# A nanobody on the cyclin-like domain of an archaeal TFIIB

## The starting design and how it sits

What is the target? It is the cyclin-like domain of transcription factor TFIIB from a Nitrosopumilales archaeon, a small bundle of helices.

Target sequence: MVIELDIRIPTVDPIKCIARIANQINLNQKIKQKAIKIMNAAIKSALSAGKSPMGLAASTLYLSCLINGCNNMGQTVFAQTAGVTEVTIRNICKNLRNHLDLS

What is the binder? It is a nanobody, numbered here sequentially along its chain, which meets the target mainly through its three loops, CDR1, CDR2 and CDR3.

Starting design: QVQLVESGGGLVQAGGSLRLSCAASGSISNADRIGWYRQAPGKQRELVAAIIIFFDTVYADSVKGRFTISRDNAKNTVYLQMNSLKPGDTAVYYCNLFQEPGGQVYNYWGQGTQVTVSS

Folding the sequences together gives this model.
Amino acid sequence: MVIELDIRIPTVDPIKCIARIANQINLNQKIKQKAIKIMNAAIKSALSAGKSPMGLAASTLYLSCLINGCNNMGQTVFAQTAGVTEVTIRNICKNLRNHLDLS
Amino acid sequence: QVQLVESGGGLVQAGGSLRLSCAASGSISNADRIGWYRQAPGKQRELVAAIIIFFDTVYADSVKGRFTISRDNAKNTVYLQMNSLKPGDTAVYYCNLFQEPGGQVYNYWGQGTQVTVSS
């Protein structure tokens, strides 16, 4: 018997998670693109290890919104959409900001 | 409700400096973002400089190296030091506080202060 269900779980791509969340709450392409840029930098710097793909995606989108001047999207919307806690988002954001240049 | 009051605007020659202040009537220490937008006549309001969560700063490309944002949490005040001013910096400058206390988004704006840079 071939067990193939686990392959689908490990293929959860954090970039696809960004697209899923952004589409669900209708974020524009500029915000999505900046979030992807932050995510790629985090992966390159090994900051993604041990963090949920949805938590990372929510956090990069939240940071992208702040950087791009969004005035109506807070941590709660991203946490609820991604199925994570606001604490998770804040902890990931703190880790990313301490180790990455997000400008 | 938080009130934001800007001060420090005015007329200045190109190459000069101004320092803007924004006094908040409430705490700014837990702000998701606090900073400055500007709007020139006929243009869209744009983010100029902000302090975002965990005290990181962001700047518009057009002001990097010339403008410095800072804050004093004890005074609930944010500052924008504007150096090497150019006529293209002429705009109304607005203080903005974005925060989510208790899970609700609040977005506060000041009434703005005019900055005019003459050639």

How does it sit? In CDR1, the binder's Asp32 hydrogen-bonds to target Tyr62, and Arg33 hydrogen-bonds to Asn71 and to the backbone of Leu66 and Cys70. In CDR2, Ile52 and Ile53 lie on Leu66, while Phe54 rests on Arg90, Cys93 and Lys94. In CDR3, Phe98 covers Leu66, Asn71 and Met73, and Glu100 hydrogen-bonds around Gln75 and Thr76.

How are changes judged? The structures and the outcomes are all computational: they were computed from modelled interfaces, not measured by experiment. Each step alters the parent, meaning the best design so far, and only a step that scores above it supplies the next parent.

## CDR1 and CDR3 around the Leu66 to Thr76 stretch

Can a tyrosine stand in for the CDR1 arginine, with a smaller residue in CDR3? The step is Arg33Tyr + Asn107Ser.

Result: the pair scores far below the parent. Arg33 had hydrogen bonds to Asn71 and to the backbone of Leu66 and Cys70, and Asn107 lay on Asn71. The new model is too uncertain to show what replaces them. A likely reason is that tyrosine cannot match arginine's capacity for several hydrogen bonds at once.

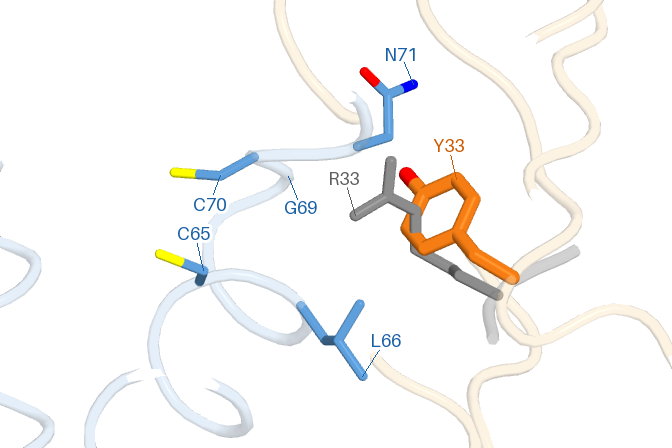
Close-up of Arg33Tyr, with the old side chain in gray, the new one in orange, and target residues including Leu66, Gly69, Cys70 and Asn71 in blue. Throughout, dashed lines are the polar contacts of just the one model drawn; the discussion ignores those that don't recur across predictions.

What if position 33 becomes greasy while the CDR2 aromatic grows? The step is Arg33Leu + Phe54Trp.

Result: this scores below the parent. Leu33 touches only Leu66, and the arginine's hydrogen bonds are gone. Trp54 keeps Arg90, Cys93 and Lys94 and adds Tyr62 and Gln75, but the whole pose shifts. Leucine's lack of polar groups probably costs more than the larger ring returns, though the two changes are not separated.

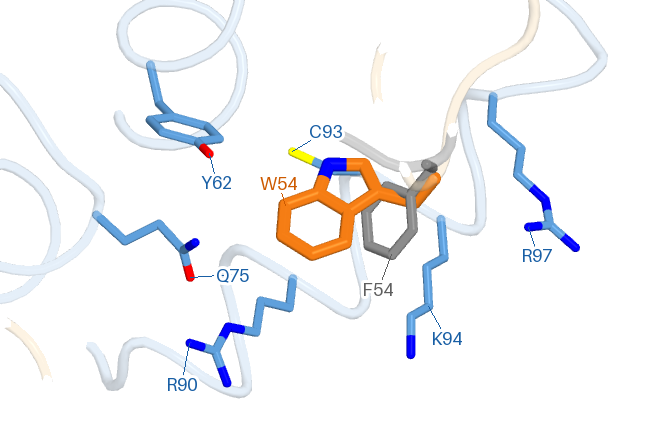
Close-up of Phe54Trp beside target residues Tyr62, Gln75, Arg90, Cys93, Lys94 and Arg97.

Does CDR1 tolerate a reversed charge, alongside a bigger ring in CDR3? The step is Asp32Arg + Phe98Trp.

Result: the double change scores below the parent. Asp32 gives up its hydrogen bond to Tyr62, and Arg32 ends up near the target's Arg90. Trp98 stays on Leu66 but trades Asn71 and Met73 for Gly69 and Cys70. The pose moves, and Arg33 loses hydrogen bonds to Asn71 and Cys70. Repulsion between like charges at Arg90 may contribute.

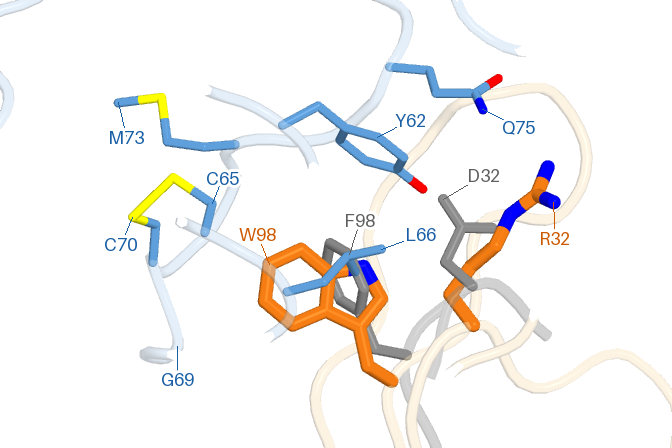
Close-up of Asp32Arg and Phe98Trp, with target residues including Tyr62, Leu66, Gly69, Cys70 and Met73.

Can CDR3 carry its charge at a different place? The step is Phe98Glu + Glu100Arg.

Result: it scores far below the parent, and the model no longer places either new side chain reliably. Phe98 had covered Leu66, Asn71 and Met73, while Glu100 had hydrogen-bonded to Thr76 and to the backbone of Gln75 and Thr76. A charged glutamate is probably a poor match for greasy Leu66 and Met73.

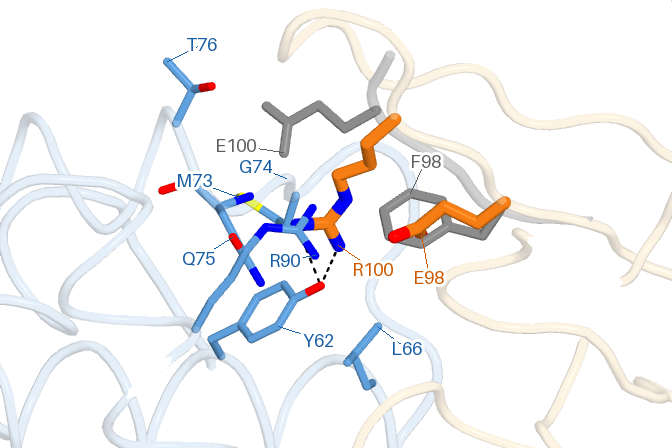
Close-up of Phe98Glu and Glu100Arg, with target residues including Leu66, Met73, Gln75, Thr76 and Arg90.

Will small polar residues do in both CDR2 and CDR3? The step is Phe54Thr + Glu100Thr.

Result: the design scores below its parent. Thr54 leaves Arg90, Cys93 and Lys94 and only grazes Arg97. Thr100 hydrogen-bonds to Gln75 and Arg90 but loses the contacts with Gly74 and Thr76. Threonine is likely too small to replace the ring at 54, although the change at 100 may share the blame.

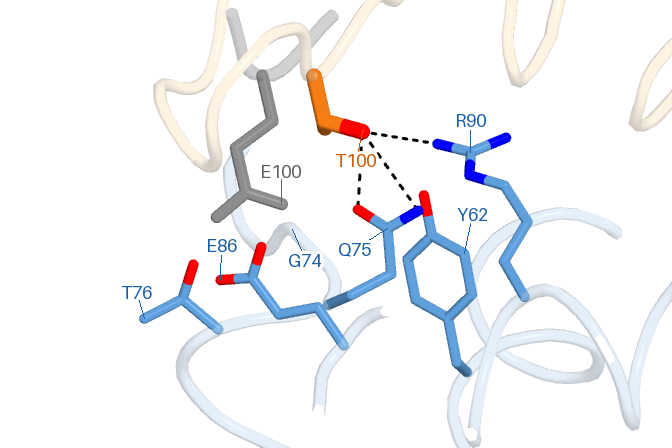
Close-up of Glu100Thr beside target residues Tyr62, Gly74, Gln75, Thr76, Glu86 and Arg90.

## CDR2 beside Lys34 and the target's last residues

What does one added hydroxyl do at position 55, with a slightly trimmed side chain at 52? The step is Ile52Val + Phe55Tyr.

Result: this pair scores above the parent, so Val52 and Tyr55 are carried forward. Val52 stays on Leu66, as isoleucine did. Phe55 had no steady contact, whereas Tyr55 packs on Ile67 and Leu102, and its side chain hydrogen-bonds to Lys34 and to the backbone of Leu102. Its own backbone also hydrogen-bonds to Arg97. The gain plausibly comes from tyrosine combining a ring with a polar group.

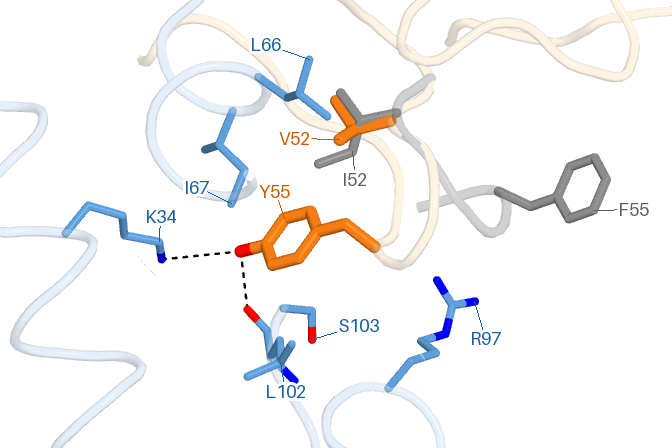
Close-up of Ile52Val and Phe55Tyr, the old binder laid onto the new pose, with target residues including Lys34, Leu66, Ile67, Arg97 and Leu102.

Could CDR1 work through greasy contacts alone? The step is Asp32Leu + Arg33Val.

Result: far below the parent is where this one scores, without a dependable pose. The parent's Asp32 hydrogen-bonds to Tyr62, and its Arg33 hydrogen-bonds to Asn71 and to the backbone of Leu66 and Cys70. Leucine and valine side chains cannot form hydrogen bonds, which probably explains much of the fall.

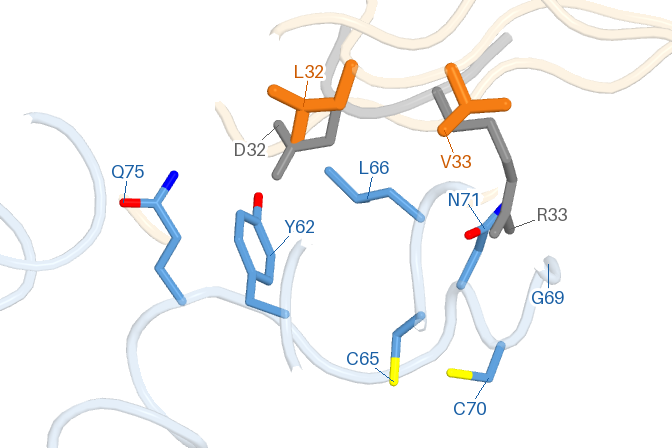
Close-up of Asp32Leu and Arg33Val, with target residues including Tyr62, Leu66, Cys70 and Asn71.

Is a still larger ring useful at 55, with a branched residue in place of the CDR3 glycine? The step is Tyr55Trp + Gly103Val.

Result: the combination scores far below the parent. Trp55 keeps Ile67 and Leu102 and gains Ile38 and Leu63, yet the side-chain hydrogen bonds to Lys34 and Leu102 vanish. Val103 loses the backbone hydrogen bond that Gly103 made to Thr76. Extra greasy surface apparently does not make up for lost polar contacts, but which change matters more is unknown.

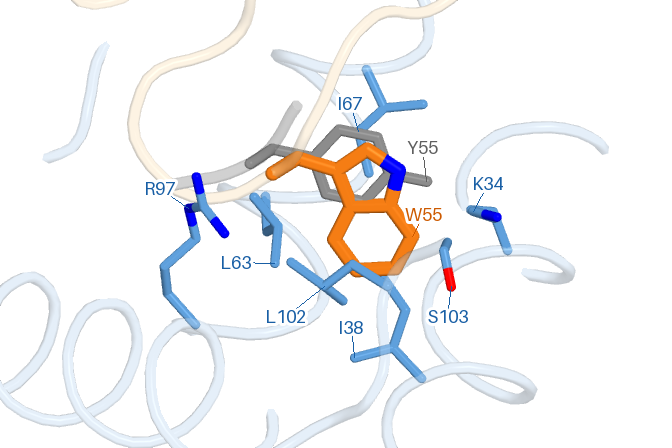
Close-up of Tyr55Trp beside target residues Lys34, Ile38, Leu63, Ile67, Arg97 and Leu102.

## CDR2 and CDR3 around Arg90 and Arg97

What happens when two tyrosines arrive together, one in CDR2 and one in CDR3? The step is Ile53Tyr + Gly103Tyr.

Result: it scores above the parent, and both tyrosines are kept. Tyr103 packs on Gln75, Glu86 and Arg90 while retaining the backbone hydrogen bond to Thr76. Tyr53 makes only slight contact with Arg97. Elsewhere, Asp32 exchanges its hydrogen bond to Tyr62 for a salt bridge with Arg90. The new ring at 103 probably helps by covering surface that glycine leaves bare, though the step does not separate the two.

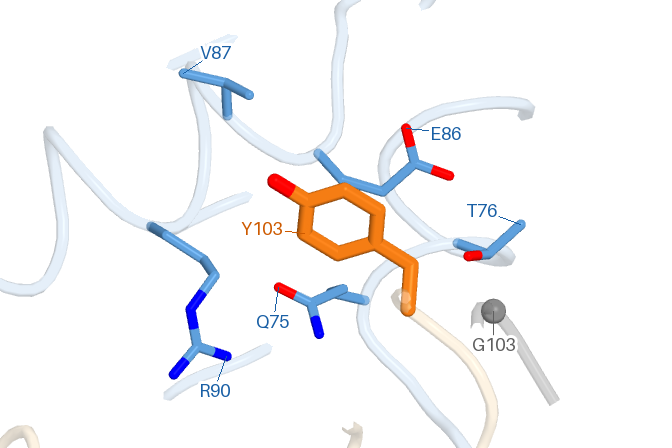
Close-up of Gly103Tyr beside target residues Gln75, Thr76, Glu86, Val87 and Arg90.

Can position 54 hold a positive charge? The step is a single change, Phe54Lys.

Result: the design scores far below the parent. Phe54 had rested on Tyr62, Arg90, Cys93 and Lys94; Lys54 has no steady contact with the target. Asp32 also loses its salt bridge with Arg90, and Tyr55 leaves Ile67 and Leu102. Repulsion from Arg90 and Lys94 is the likely cause, and here the loss belongs to this one change.

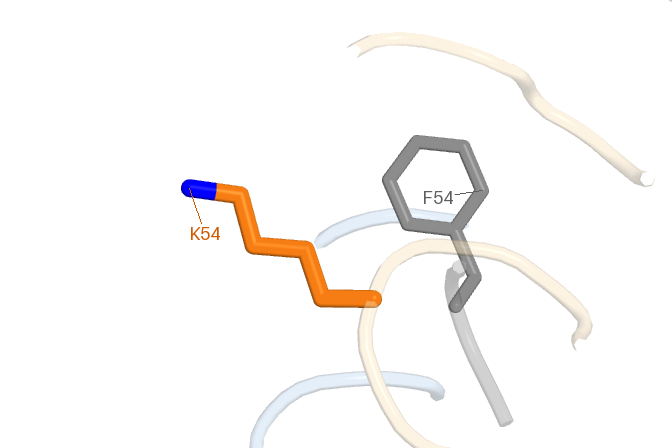
Close-up of Phe54Lys, the old binder laid onto the new pose, with no target residue close enough to be drawn.

Does the aspartate at the end of CDR2 matter? The step is again a single change, Asp56Gly.

Result: the glycine version scores above the parent, and Gly56 is carried forward. Neither residue has a steady contact with the target in these models, and the one difference noted is that Tyr103 no longer packs on Arg90. The contacts therefore do not explain the gain.

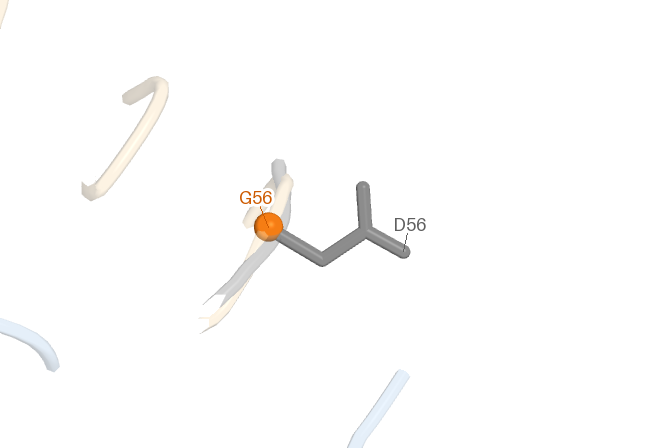
Close-up of Asp56Gly, with no target residue close enough to be drawn.

Does CDR2 need its ring at 54 and its hydroxyl at 55? The step is Phe54Gln + Tyr55Phe.

Result: this scores far below the parent. Gln54 leaves Tyr62, Arg90, Cys93 and Lys94 for Arg97 alone. Phe55 still packs on Ile67 and Leu102 but loses the hydrogen bonds to Lys34 and the backbone of Leu102. Both losses probably count, in proportions this step cannot reveal.

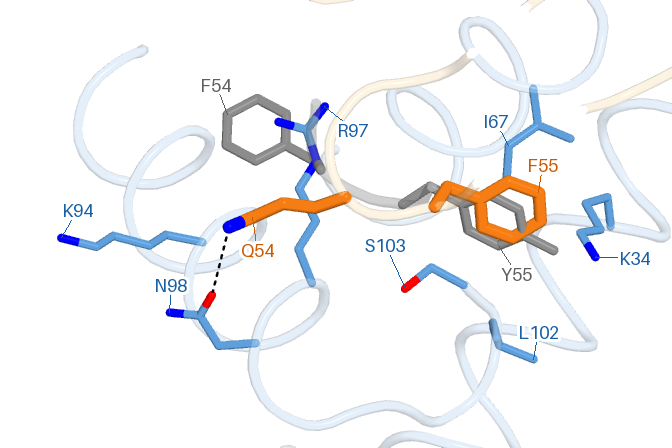
Close-up of Phe54Gln and Tyr55Phe, with target residues including Lys34, Ile67, Lys94, Arg97 and Leu102.

Is there room for more aromatic bulk in CDR2? The step is Tyr53Trp + Val58Phe.

Result: the bulkier pair scores far below the parent. The parent's Tyr53 packs on Arg97 and hydrogen-bonds to it. Trp53 loses that hydrogen bond while spreading over Tyr62, Leu66, Arg90, Cys93 and Arg97, and Phe58 adds Leu102 and Ser103 to Ile67. Meanwhile Phe54 comes away from Tyr62 and Arg90. Crowding by the larger side chains is a possible reason.

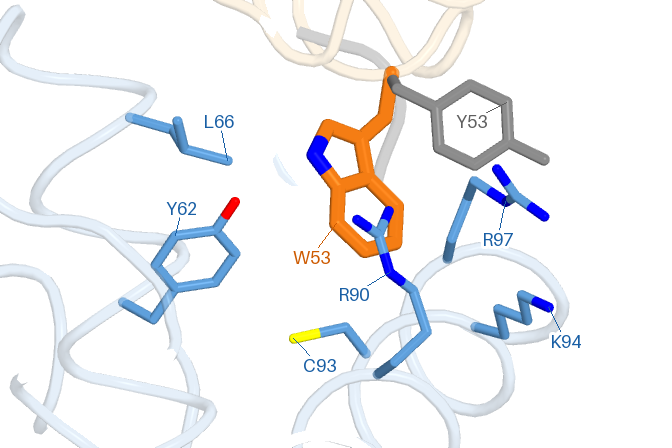
Close-up of Tyr53Trp beside target residues Tyr62, Leu66, Arg90, Cys93, Lys94 and Arg97.

Would a negative charge at 53 suit the target's Arg97? The step is Tyr53Asp + Asn107Ser.

Result: the score falls far below the parent's. Asp53 makes no contact with Arg97 and only skims Leu63 and Leu66. Ser107 remains on Asn71 and gains a hydrogen bond to it. Opposite charge alone is evidently not enough in this model, perhaps because aspartate is much smaller than tyrosine.

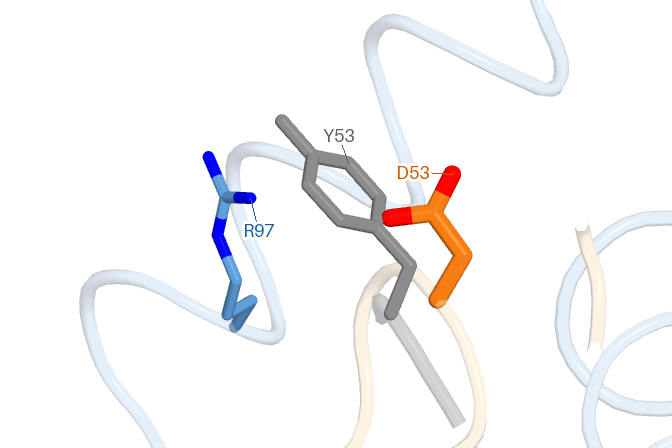
Close-up of Tyr53Asp beside target residue Arg97.

## The outer CDR3 loop and its neighbors

Can tryptophan serve at 54 while arginine faces Glu86 from CDR3? The step is Phe54Trp + Tyr103Arg.

Result: together these score far below the parent. Trp54 keeps Arg90, Cys93 and Lys94 but swaps Tyr62 for Leu63. Arg103 stays against Glu86, a suitable opposite charge, yet loses Gln75 and the backbone hydrogen bond to Thr76. Having another positive charge close to Arg90 may also hurt.

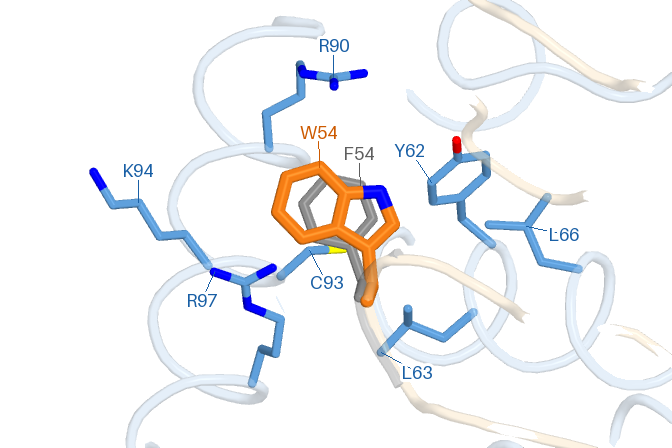
Close-up of Phe54Trp, with target residues including Tyr62, Leu63, Arg90, Cys93 and Lys94.

Does a longer acid work in CDR1, and a small hydroxyl residue at 103? The step is Asp32Glu + Tyr103Ser.

Result: the design scores level with the parent, which stays in place. Glu32 preserves the salt bridge with Arg90. Ser103 gives up the packing on Gln75 and Glu86 but keeps the backbone hydrogen bond to Thr76 and adds a hydrogen bond to Glu86. Similar charge at 32 and a new polar contact at 103 plausibly balance what is lost.

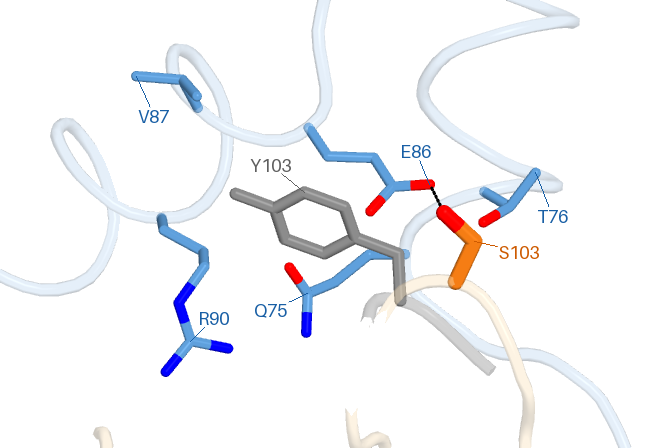
Close-up of Tyr103Ser beside target residues Gln75, Thr76, Glu86, Val87 and Arg90.

Does a branched greasy residue suit position 33, with histidine at 105? The step is Arg33Ile + Val105His.

Result: it scores far below the parent. Ile33 packs on Leu66 but cannot replace the arginine's hydrogen bonds to the backbone of Leu66 and Cys70. His105, like Val105, scarcely meets the target. Tyr55 also loses its hydrogen bond to Lys34. The missing polar contacts at 33 are the likelier cause, though the changes are not isolated.

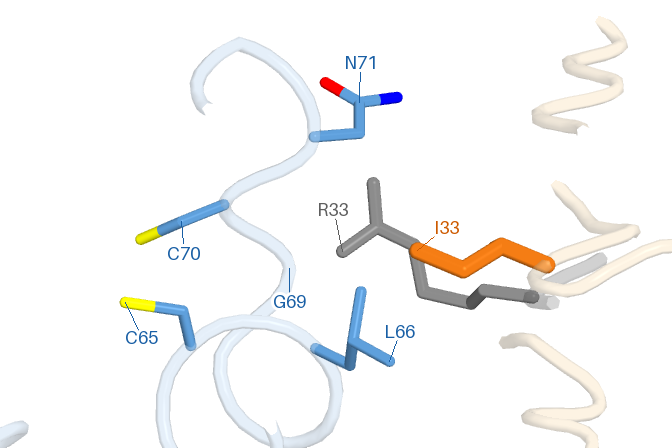
Close-up of Arg33Ile beside target residues Cys65, Leu66, Gly69, Cys70 and Asn71.

Can aromatics replace polar residues at two places in CDR3? The step is Glu100Phe + Asn107Tyr.

Result: this version scores below the parent. Glu100 had hydrogen-bonded to Tyr62 and Gln75; Phe100 merely packs on Gln75 and Arg90. Tyr107 gains Asn72 and hydrogen bonds to the backbone of Met73 and Gly74. Losing the acid's charge and hydrogen bonds probably outweighs those gains.

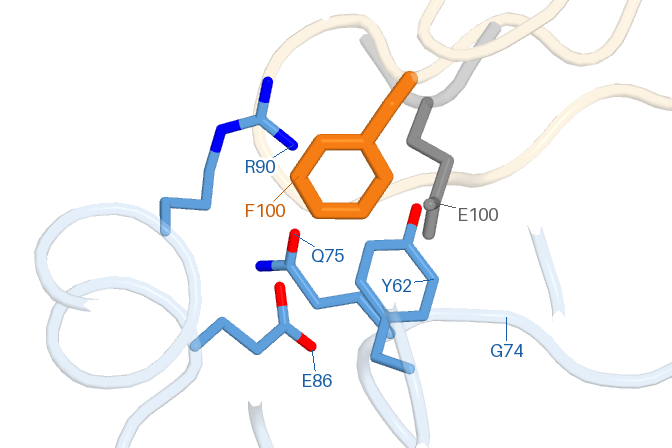
Close-up of Glu100Phe beside target residues Tyr62, Gly74, Gln75, Glu86 and Arg90.

## The best design overall

Which design finishes on top? It is the parent of that last step, the start plus Ile52Val + Ile53Tyr + Phe55Tyr + Asp56Gly + Gly103Tyr. It scores far above the starting design, with a confidently predicted interface.

Final design: QVQLVESGGGLVQAGGSLRLSCAASGSISNADRIGWYRQAPGKQRELVAAIVYFYGTVYADSVKGRFTISRDNAKNTVYLQMNSLKPGDTAVYYCNLFQEPGYQVYNYWGQGTQVTVSS

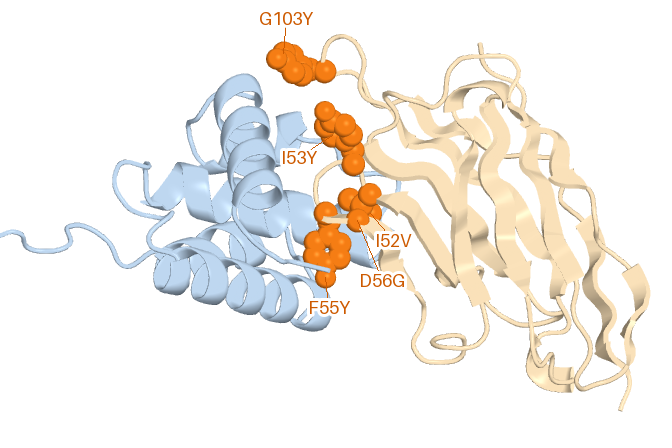
The whole final complex, target in pale blue and binder in pale orange, with the side chains that differ from the start as orange spheres.

## What this target wants from a binder

Which positions carry the interface? The predictions favor arginine at 33, where its hydrogen bonds reach the backbone of Leu66 and Cys70; tyrosine, leucine, valine and isoleucine all appear in losing pairs. They also favor an acid at 32, near Arg90 and Tyr62, with aspartate and glutamate seemingly interchangeable.

What does CDR2 need? A ring at 54 suits the patch of Tyr62, Arg90, Cys93 and Lys94, and lysine there is clearly disfavored on its own. Phenylalanine is the safest choice, since tryptophan was tried only in losing pairs. Tyrosine fits 55, where both ring and hydroxyl find partners, and looks suitable at 53 near Arg97. Glycine at 56 is favored for reasons the contacts leave open.

And CDR3? Glutamate at 100 and phenylalanine at 98 are the favored choices, though their replacements were always tested in pairs. Position 103 accepts tyrosine, and probably serine, while the roles of 58, 105 and 107 remain unresolved.

What do the predictions advise against? Extra positive charge near Arg90 and Lys94, greasy replacements for Arg33, and added bulk that costs hydrogen bonds or displaces Phe54.